Reshaping a nanobody against the putative HNH nuclease YajD

The target was YajD from Bacillota, possibly a single domain of the protein: MKIVKAFYKTTRWLKKRERILRRDEYLCQECKRFGKSTTAQTVHHIHPLEDHPEYGYENWNLISLCNPCHGSMHDRTTDELTEIGKRWKERASPPLVENSN

The starting binder was a nanobody: EVQLVESGGGLVQPGGSLRLSCAASGVTFSNYEMGWFRQAPGKGREFVATHLLRGGISRTNYADSVKGRFTISRDNAGNSVYLQMNSLRAEDTAVYYCLFQVFSPGEEGRFYDYWGQGTQVTVSS

Computed backbone of the complex, before any changes:
């Protein structure tokens, strides 16, 4: 989608990206689940931006990843979430109405 | 302050069974994932099985290598998860680590990870 490319160049996104990297201590969150400390290189939308643009700036929908782990979230041919990507999507949800989270 | 108590590891013959337990104490959450990762000597830590609780709905995920042999279950009351391991094989030998991950979608949107110390499972004649 052409709109997705422009999203990543906005000042708003660049500031959000840096905030998420700092939140995650610049560590890949997937590697962290396996006990590894790997420097993050990108910020990933757990629920893809093209499916849920309304989640595009939500902290809970964003995680820092190293490039190999980022590459493992989507199948390069189909652009569908891999099993790893689907597992992150299952773990992350929008905040529920009060008294749920 | 979250404490994980692991139990159930040990030595077992091939084809045998073990049941691992992991309990998270000190907190109650409505959204969390609990489960098991394992690390064999000289190898990286790998995913085994997880149980996700989200909004009162639960889901399980298994590594392909354990599907049909391992079953993960949850204690409805106690933030506890169990791994029933049947038809054990030599390649299941590893230290099994409990993971408890809490998703807090509020202001920071953070995942908080807690790990157990690990329990040894050895499958040997």
């Amino acid at each position: 989608m052409k709109i997705v490319k422009a999203f990543y160049k906005t000042t708003r996104w660049l500031k959000k990206r840096e905030r998420i990297l700092r939140r995650d201590e610049y560590l890949c969150q997937e590697c962290k689940r396996f006990g590894k400390s790997t420097t993050a290189q990108t910020v990933h939308h757990i629920h893809p931006l093209e499916d849920h643009p309304e989640y595009g700036y939500e902290n809970w929908n964003l995680i820092s990843l190293c490039n190999p782990c980022h590459g493992s979230m989507h199948d390069r041919t189909t652009d569908e979430l891999t099993e790893i990507g689907k597992r992150w999507k299952e773990r992350a949800s929008p905040p529920l109405v009060e008294n749920s989270n | 302050e979250v404490q994980l108590v692991e139990s159930g590891g040990g030595l077992v013959q091939p084809g045998g069974s073990l049941r691992l337990s992991c309990a998270a104490s000190g907190v109650t959450f409505s959204n969390y994932e609990m489960g098991w990762f394992r690390q064999a000597p000289g190898k990286g830590r790998e995913f085994v099985a997880t149980h996700l609780l989200r909004g009162g709905i639960s889901r399980t995920n298994y590594a392909d290598s354990v599907k049909g042999r391992f079953t993960i279950s949850r204690d409805n009351a106690g933030n506890s998860v169990y791994l029933q391991m049947n038809s054990l094989r030599a390649e299941d030998t590893a230290v099994y680590y409990c993971l408890f991950q809490v998703f807090s979608p509020g202001e920071e949107g953070r995942f908080y990870d807690y790990w157990g110390q690990g329990t040894q499972v050895t499958v040997s004649s």

The site combined helical residues of the target, including Arg23, Lys32, Arg33, Phe34, Trp60 and the stretch from Arg87 to Arg91, with a proline-rich loop beginning at Ala92. The nanobody met it with its three binding loops (CDRs) and part of its framework. Residues are numbered sequentially along each chain, without an antibody numbering scheme.

Every structure and binding effect here was predicted by a model, and none was measured. Each trial was compared with the reference, the best design up to that point.

The first trial was L99P+F103E, in CDR3. The binder's Leu99 had grazed the target's Arg33, while its Phe103 lay against Trp60 and Ala92. The pair was expected to reduce affinity sharply, and the model could not place the variant reliably. Proline may have distorted the loop, or glutamate may have suited the nonpolar patch poorly.

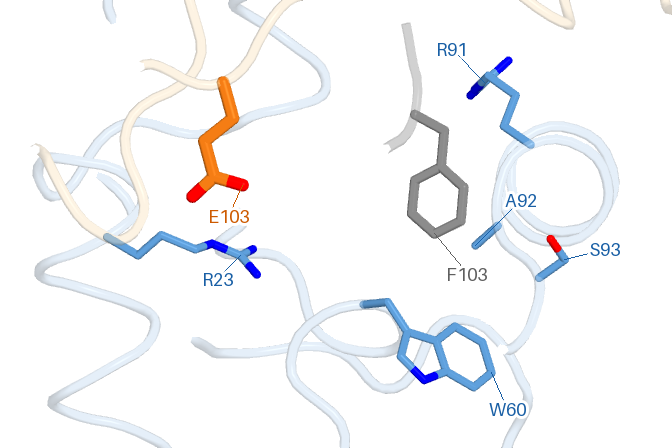
F103E laid onto the earlier design's pose near target Trp60 and Ala92, with the old side chain gray, the new one orange and target residues blue. Here and below, any dashes link polar atoms that lie close in one sampled model; the discussion ignores those that don't recur across predictions.

L53R replaced a CDR2 leucine that had no lasting contact with the target. Expected affinity fell, and the binding pose became uncertain. Contacts did not explain this, though the leucine may have supported its own loop.

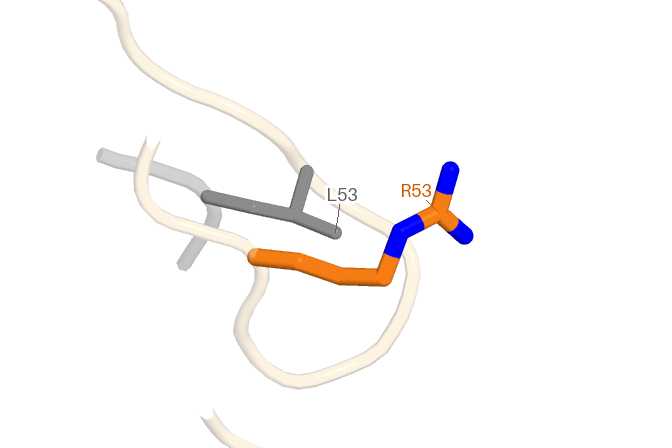
L53R, with no target residue close enough to be drawn.

In L99Q+D113N, the binder gave up Leu99, which brushed the target's Arg33, and Asp113, which formed a salt bridge with Lys32. Affinity was expected to stay about the same. Gln99 still skimmed Arg33, and Asn113 lightly touched Lys32 and Arg33. The salt bridge seemed dispensable, but the reference was kept.

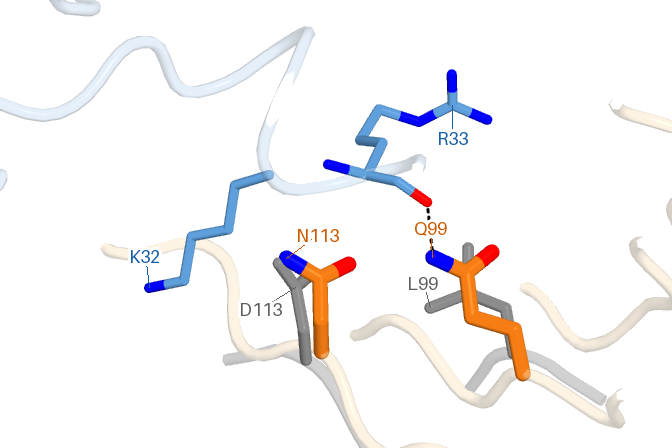
D113N and L99Q beside target Lys32 and Arg33.

R110S shortened a CDR3 arginine that rested against the target's Arg23 and hydrogen-bonded to its backbone. This was expected to reduce affinity greatly, and no dependable pose emerged. Serine was probably too short to reproduce those contacts.

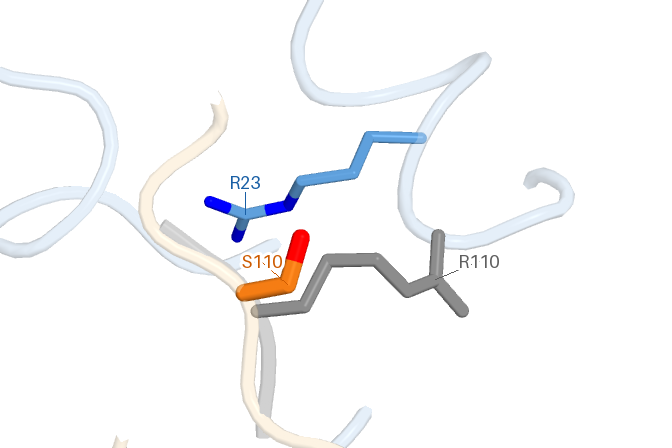
R110S beside target Arg23.

Next came N31K, at a CDR1 asparagine with no regular partner on the target. It was expected to reduce affinity, and the model did not settle on a complex. Contacts offered no explanation, although extra positive charge might be unwelcome near a target rich in arginine and lysine.

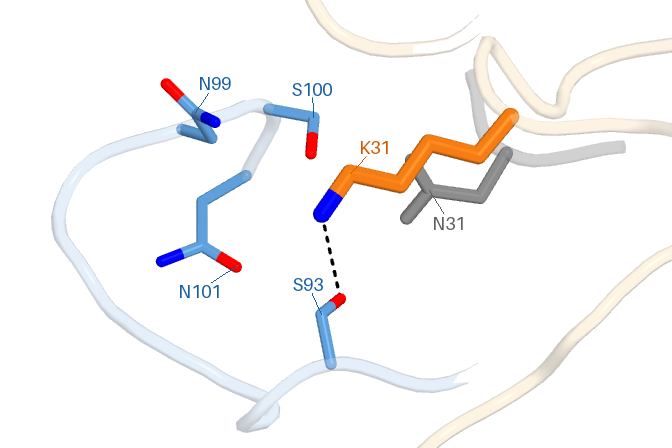
N31K near target Ser93, Asn99, Ser100 and Asn101.

F103G removed the binder's aromatic ring from its place against the target's Trp60 and Ala92. Expected affinity declined, with the pose left in doubt. As a lone substitution, it suggested that the ring mattered, whether by covering the tryptophan or by steadying CDR3.

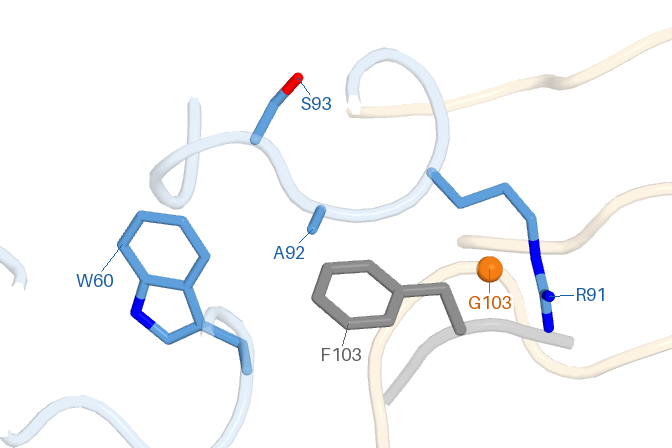
F103G near target Trp60 and Ala92.

F103V+G109L changed the same phenylalanine along with the binder's Gly109, whose backbone hydrogen-bonded to the target's Arg23. A large reduction in affinity was expected, and the complex could not be modelled with confidence. Valine offers less surface than phenylalanine, and leucine disfavors some backbone shapes open to glycine, so either could have contributed.

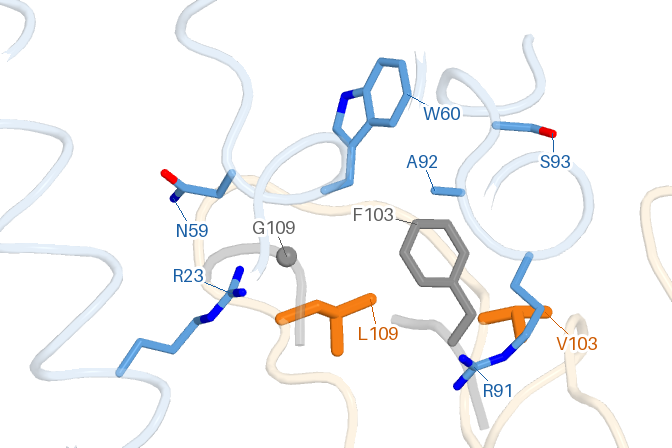
G109L and F103V with target Arg23, Trp60 and Ala92.

S30G+P105G put glycine in place of CDR1's Ser30, which made no consistent target contact, and CDR3's Pro105, which sat against the target's Trp60 and Pro95. Together they were expected to reduce affinity. Neither glycine engaged the target, and the salt bridge from the binder's Glu108 to the target's Arg19 disappeared. Losing proline's packing and stiffness was a plausible cause, but it was not tested alone.

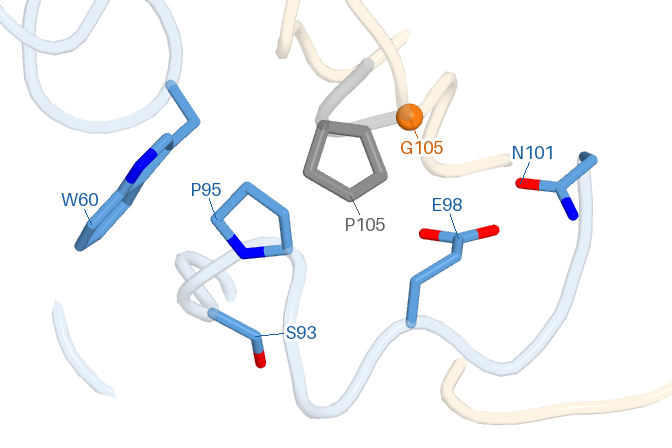
P105G near target Trp60 and Pro95.

S30D placed an acid at that same noncontacting serine. It was expected to enhance affinity and became the reference. Asp30 found no steady partner either, so direct contacts did not explain the gain; long-range attraction to the basic target was one possibility. The Glu108 bridge to Arg19 vanished here too, suggesting that it was not essential.

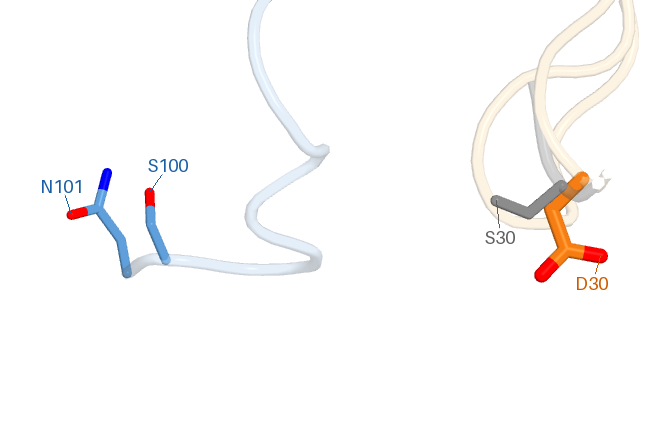
S30D near target Ser100 and Asn101.

R54L altered a CDR2 arginine that hydrogen-bonded to the backbone of the target's Glu90 and to Ser93, against which it also lay. Expected affinity dropped steeply, and the model found no convincing pose. Leucine's side chain cannot donate hydrogen bonds, which likely cost the loop an anchor.

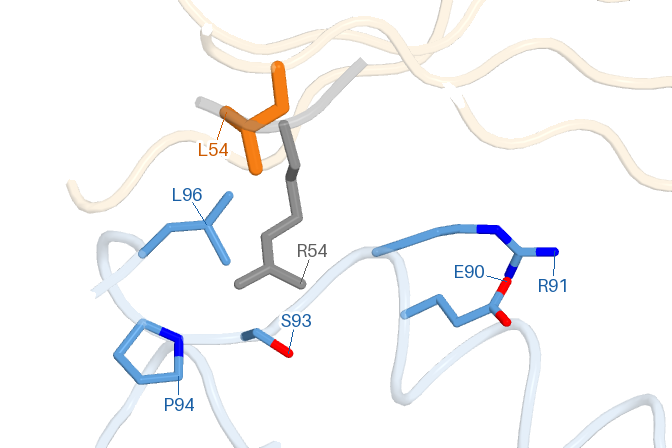
R54L laid onto the earlier design's pose near target Glu90 and Ser93.

With F111E, an acid replaced the CDR3 phenylalanine nestled among the target's Ile63, Trp88, Arg91 and Ala92. The substitution was expected to reduce affinity severely, leaving no trustworthy pose. Even with Arg91 nearby, a charge was probably a poor replacement for a ring in this largely hydrophobic pocket.

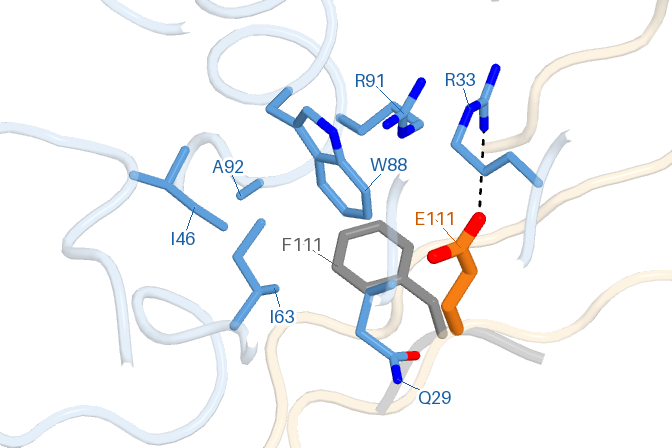
F111E among target Ile63, Trp88, Arg91 and Ala92.

G55Y+R59N changed CDR2's Gly55, which had no stable target contact, and the binder's Arg59, which by then only grazed the target's Glu90. The combination was expected to enhance affinity, and both substitutions were carried forward. Tyr55 lay against the target's Pro94 and Pro95, while the new asparagine stayed at the fringe of Glu90. The binder's Glu33 also stopped packing against Arg91. Aromatic rings stack well on prolines, making tyrosine a plausible contributor, though the two effects were not separated.

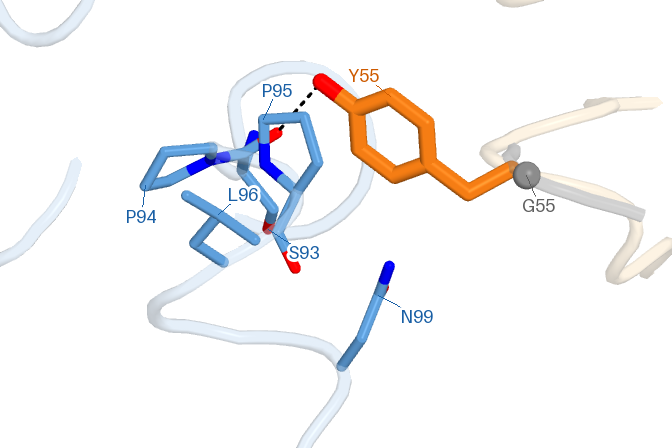
G55Y beside target Pro94, Pro95 and Leu96.

R54Y returned to the binder's Arg54, still bonded to the target's Glu90 backbone and Ser93 and lying against both residues. The expected reduction in affinity was large, and the pose was again unresolved. Since neither leucine nor tyrosine could stand in, the position seemed to need arginine's reach and charged, hydrogen-donating tip.

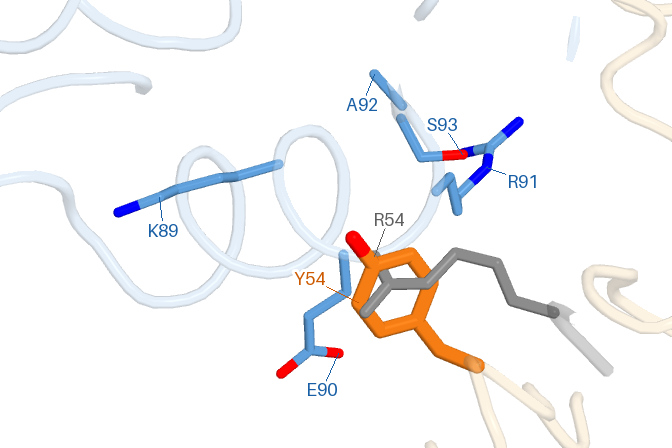
R54Y near target Glu90 and Ser93.

D113Y replaced the binder's Asp113, which in this reference simply rested on the target's Lys32. Tyrosine was expected to enhance affinity, and the variant became the reference. Tyr113 hydrogen-bonded to Gln29, including its backbone, and packed against Gln29, Lys32 and Arg33. Elsewhere, the binder's Tyr55 traded Pro94 for Leu96, its Leu99 settled onto Arg33, and its Asn61 gained a hydrogen bond to Arg87. The ring likely suited the long carbon stems of lysine and arginine while placing its hydroxyl within reach of Gln29.

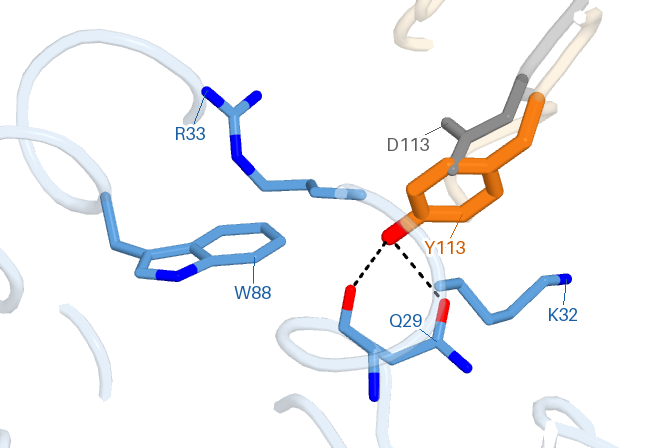
D113Y with target Gln29, Lys32 and Arg33.

Y113N then exchanged that tyrosine, with its hold on the target's Gln29, Lys32 and Arg33, for a small amide. This was expected to reduce affinity. Asn113 only brushed Lys32; the binder's Leu99 and Gln101 no longer packed on Arg33, and its Tyr55 left Leu96. Like aspartate, asparagine apparently lacked the size to span this patch.

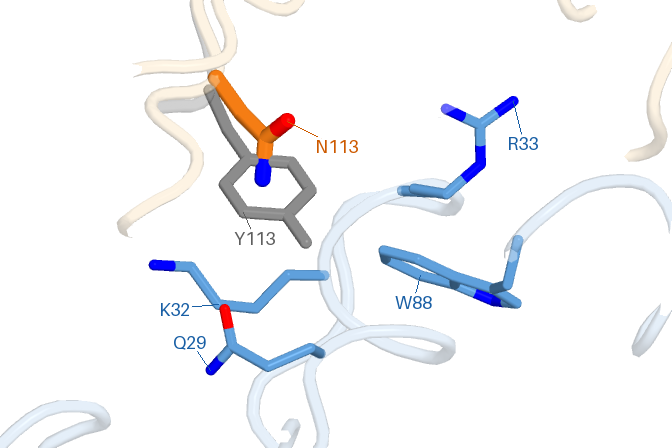
Y113N with target Gln29, Lys32 and Arg33.

Y55R+Y113N paired the same substitution with replacement of the binder's Tyr55, which lay on the target's Pro95 and Leu96. Expected affinity was again below that of the reference. Arg55 hydrogen-bonded to the Pro94 backbone and packed on Leu96, while Asn113 barely reached Lys32. The packing of Leu99 and Gln101 on Arg33 was lost, as was Asn61's bond to Arg87. Because Y113N was unfavorable alone, arginine could not be blamed, but it evidently did not make up the loss.

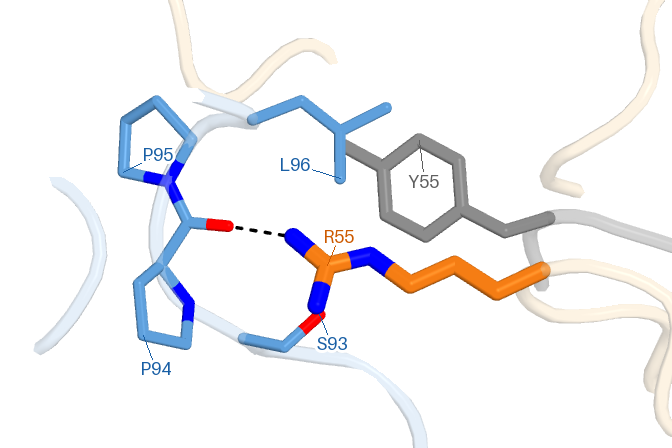
Y55R beside target Pro94, Pro95 and Leu96.

The best design overall carried S30D+G55Y+R59N+D113Y. It had a confidently modelled interface and was expected to enhance affinity greatly over the starting nanobody.

Its sequence was: EVQLVESGGGLVQPGGSLRLSCAASGVTFDNYEMGWFRQAPGKGREFVATHLLRYGISNTNYADSVKGRFTISRDNAGNSVYLQMNSLRAEDTAVYYCLFQVFSPGEEGRFYYYWGQGTQVTVSS

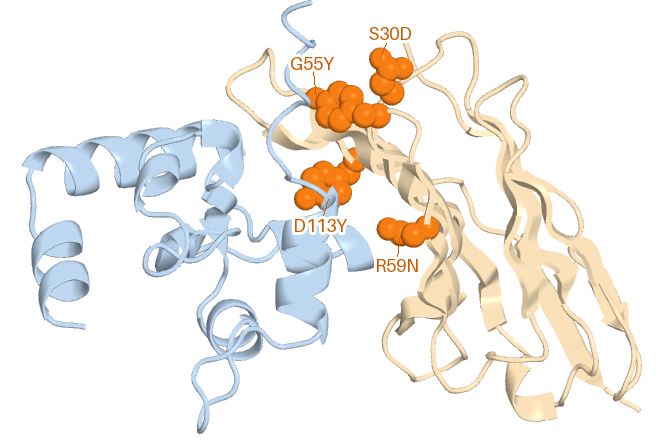
The whole final complex, with the target pale blue, the binder pale orange and side chains that differ from the start as orange spheres.

Against this target, the predictions favored aromatic side chains on the binder: Phe111 in the pocket of Ile63, Trp88 and Arg91, Phe103 on Trp60, and Tyr113 across Gln29, Lys32 and Arg33. Tyr55 on the proline-rich loop fitted that pattern, though it arrived together with R59N. They also favored keeping the binder's Arg54 and Arg110, which reached the target's backbone at Glu90 and Arg23, and placing aspartate at position 30. The binder's Glu33 retained salt bridges to Arg33 and Arg91, and framework Phe37, Arg45 and Trp115 covered Phe34, but these were never varied.

The predictions argued against shrinking the aromatics at 103 and 113, putting an acid at 111, replacing either anchoring arginine, or adding basic side chains at 31 and 53. Substitutions at Pro105 and Gly109 also looked risky, although both were tested only in pairs.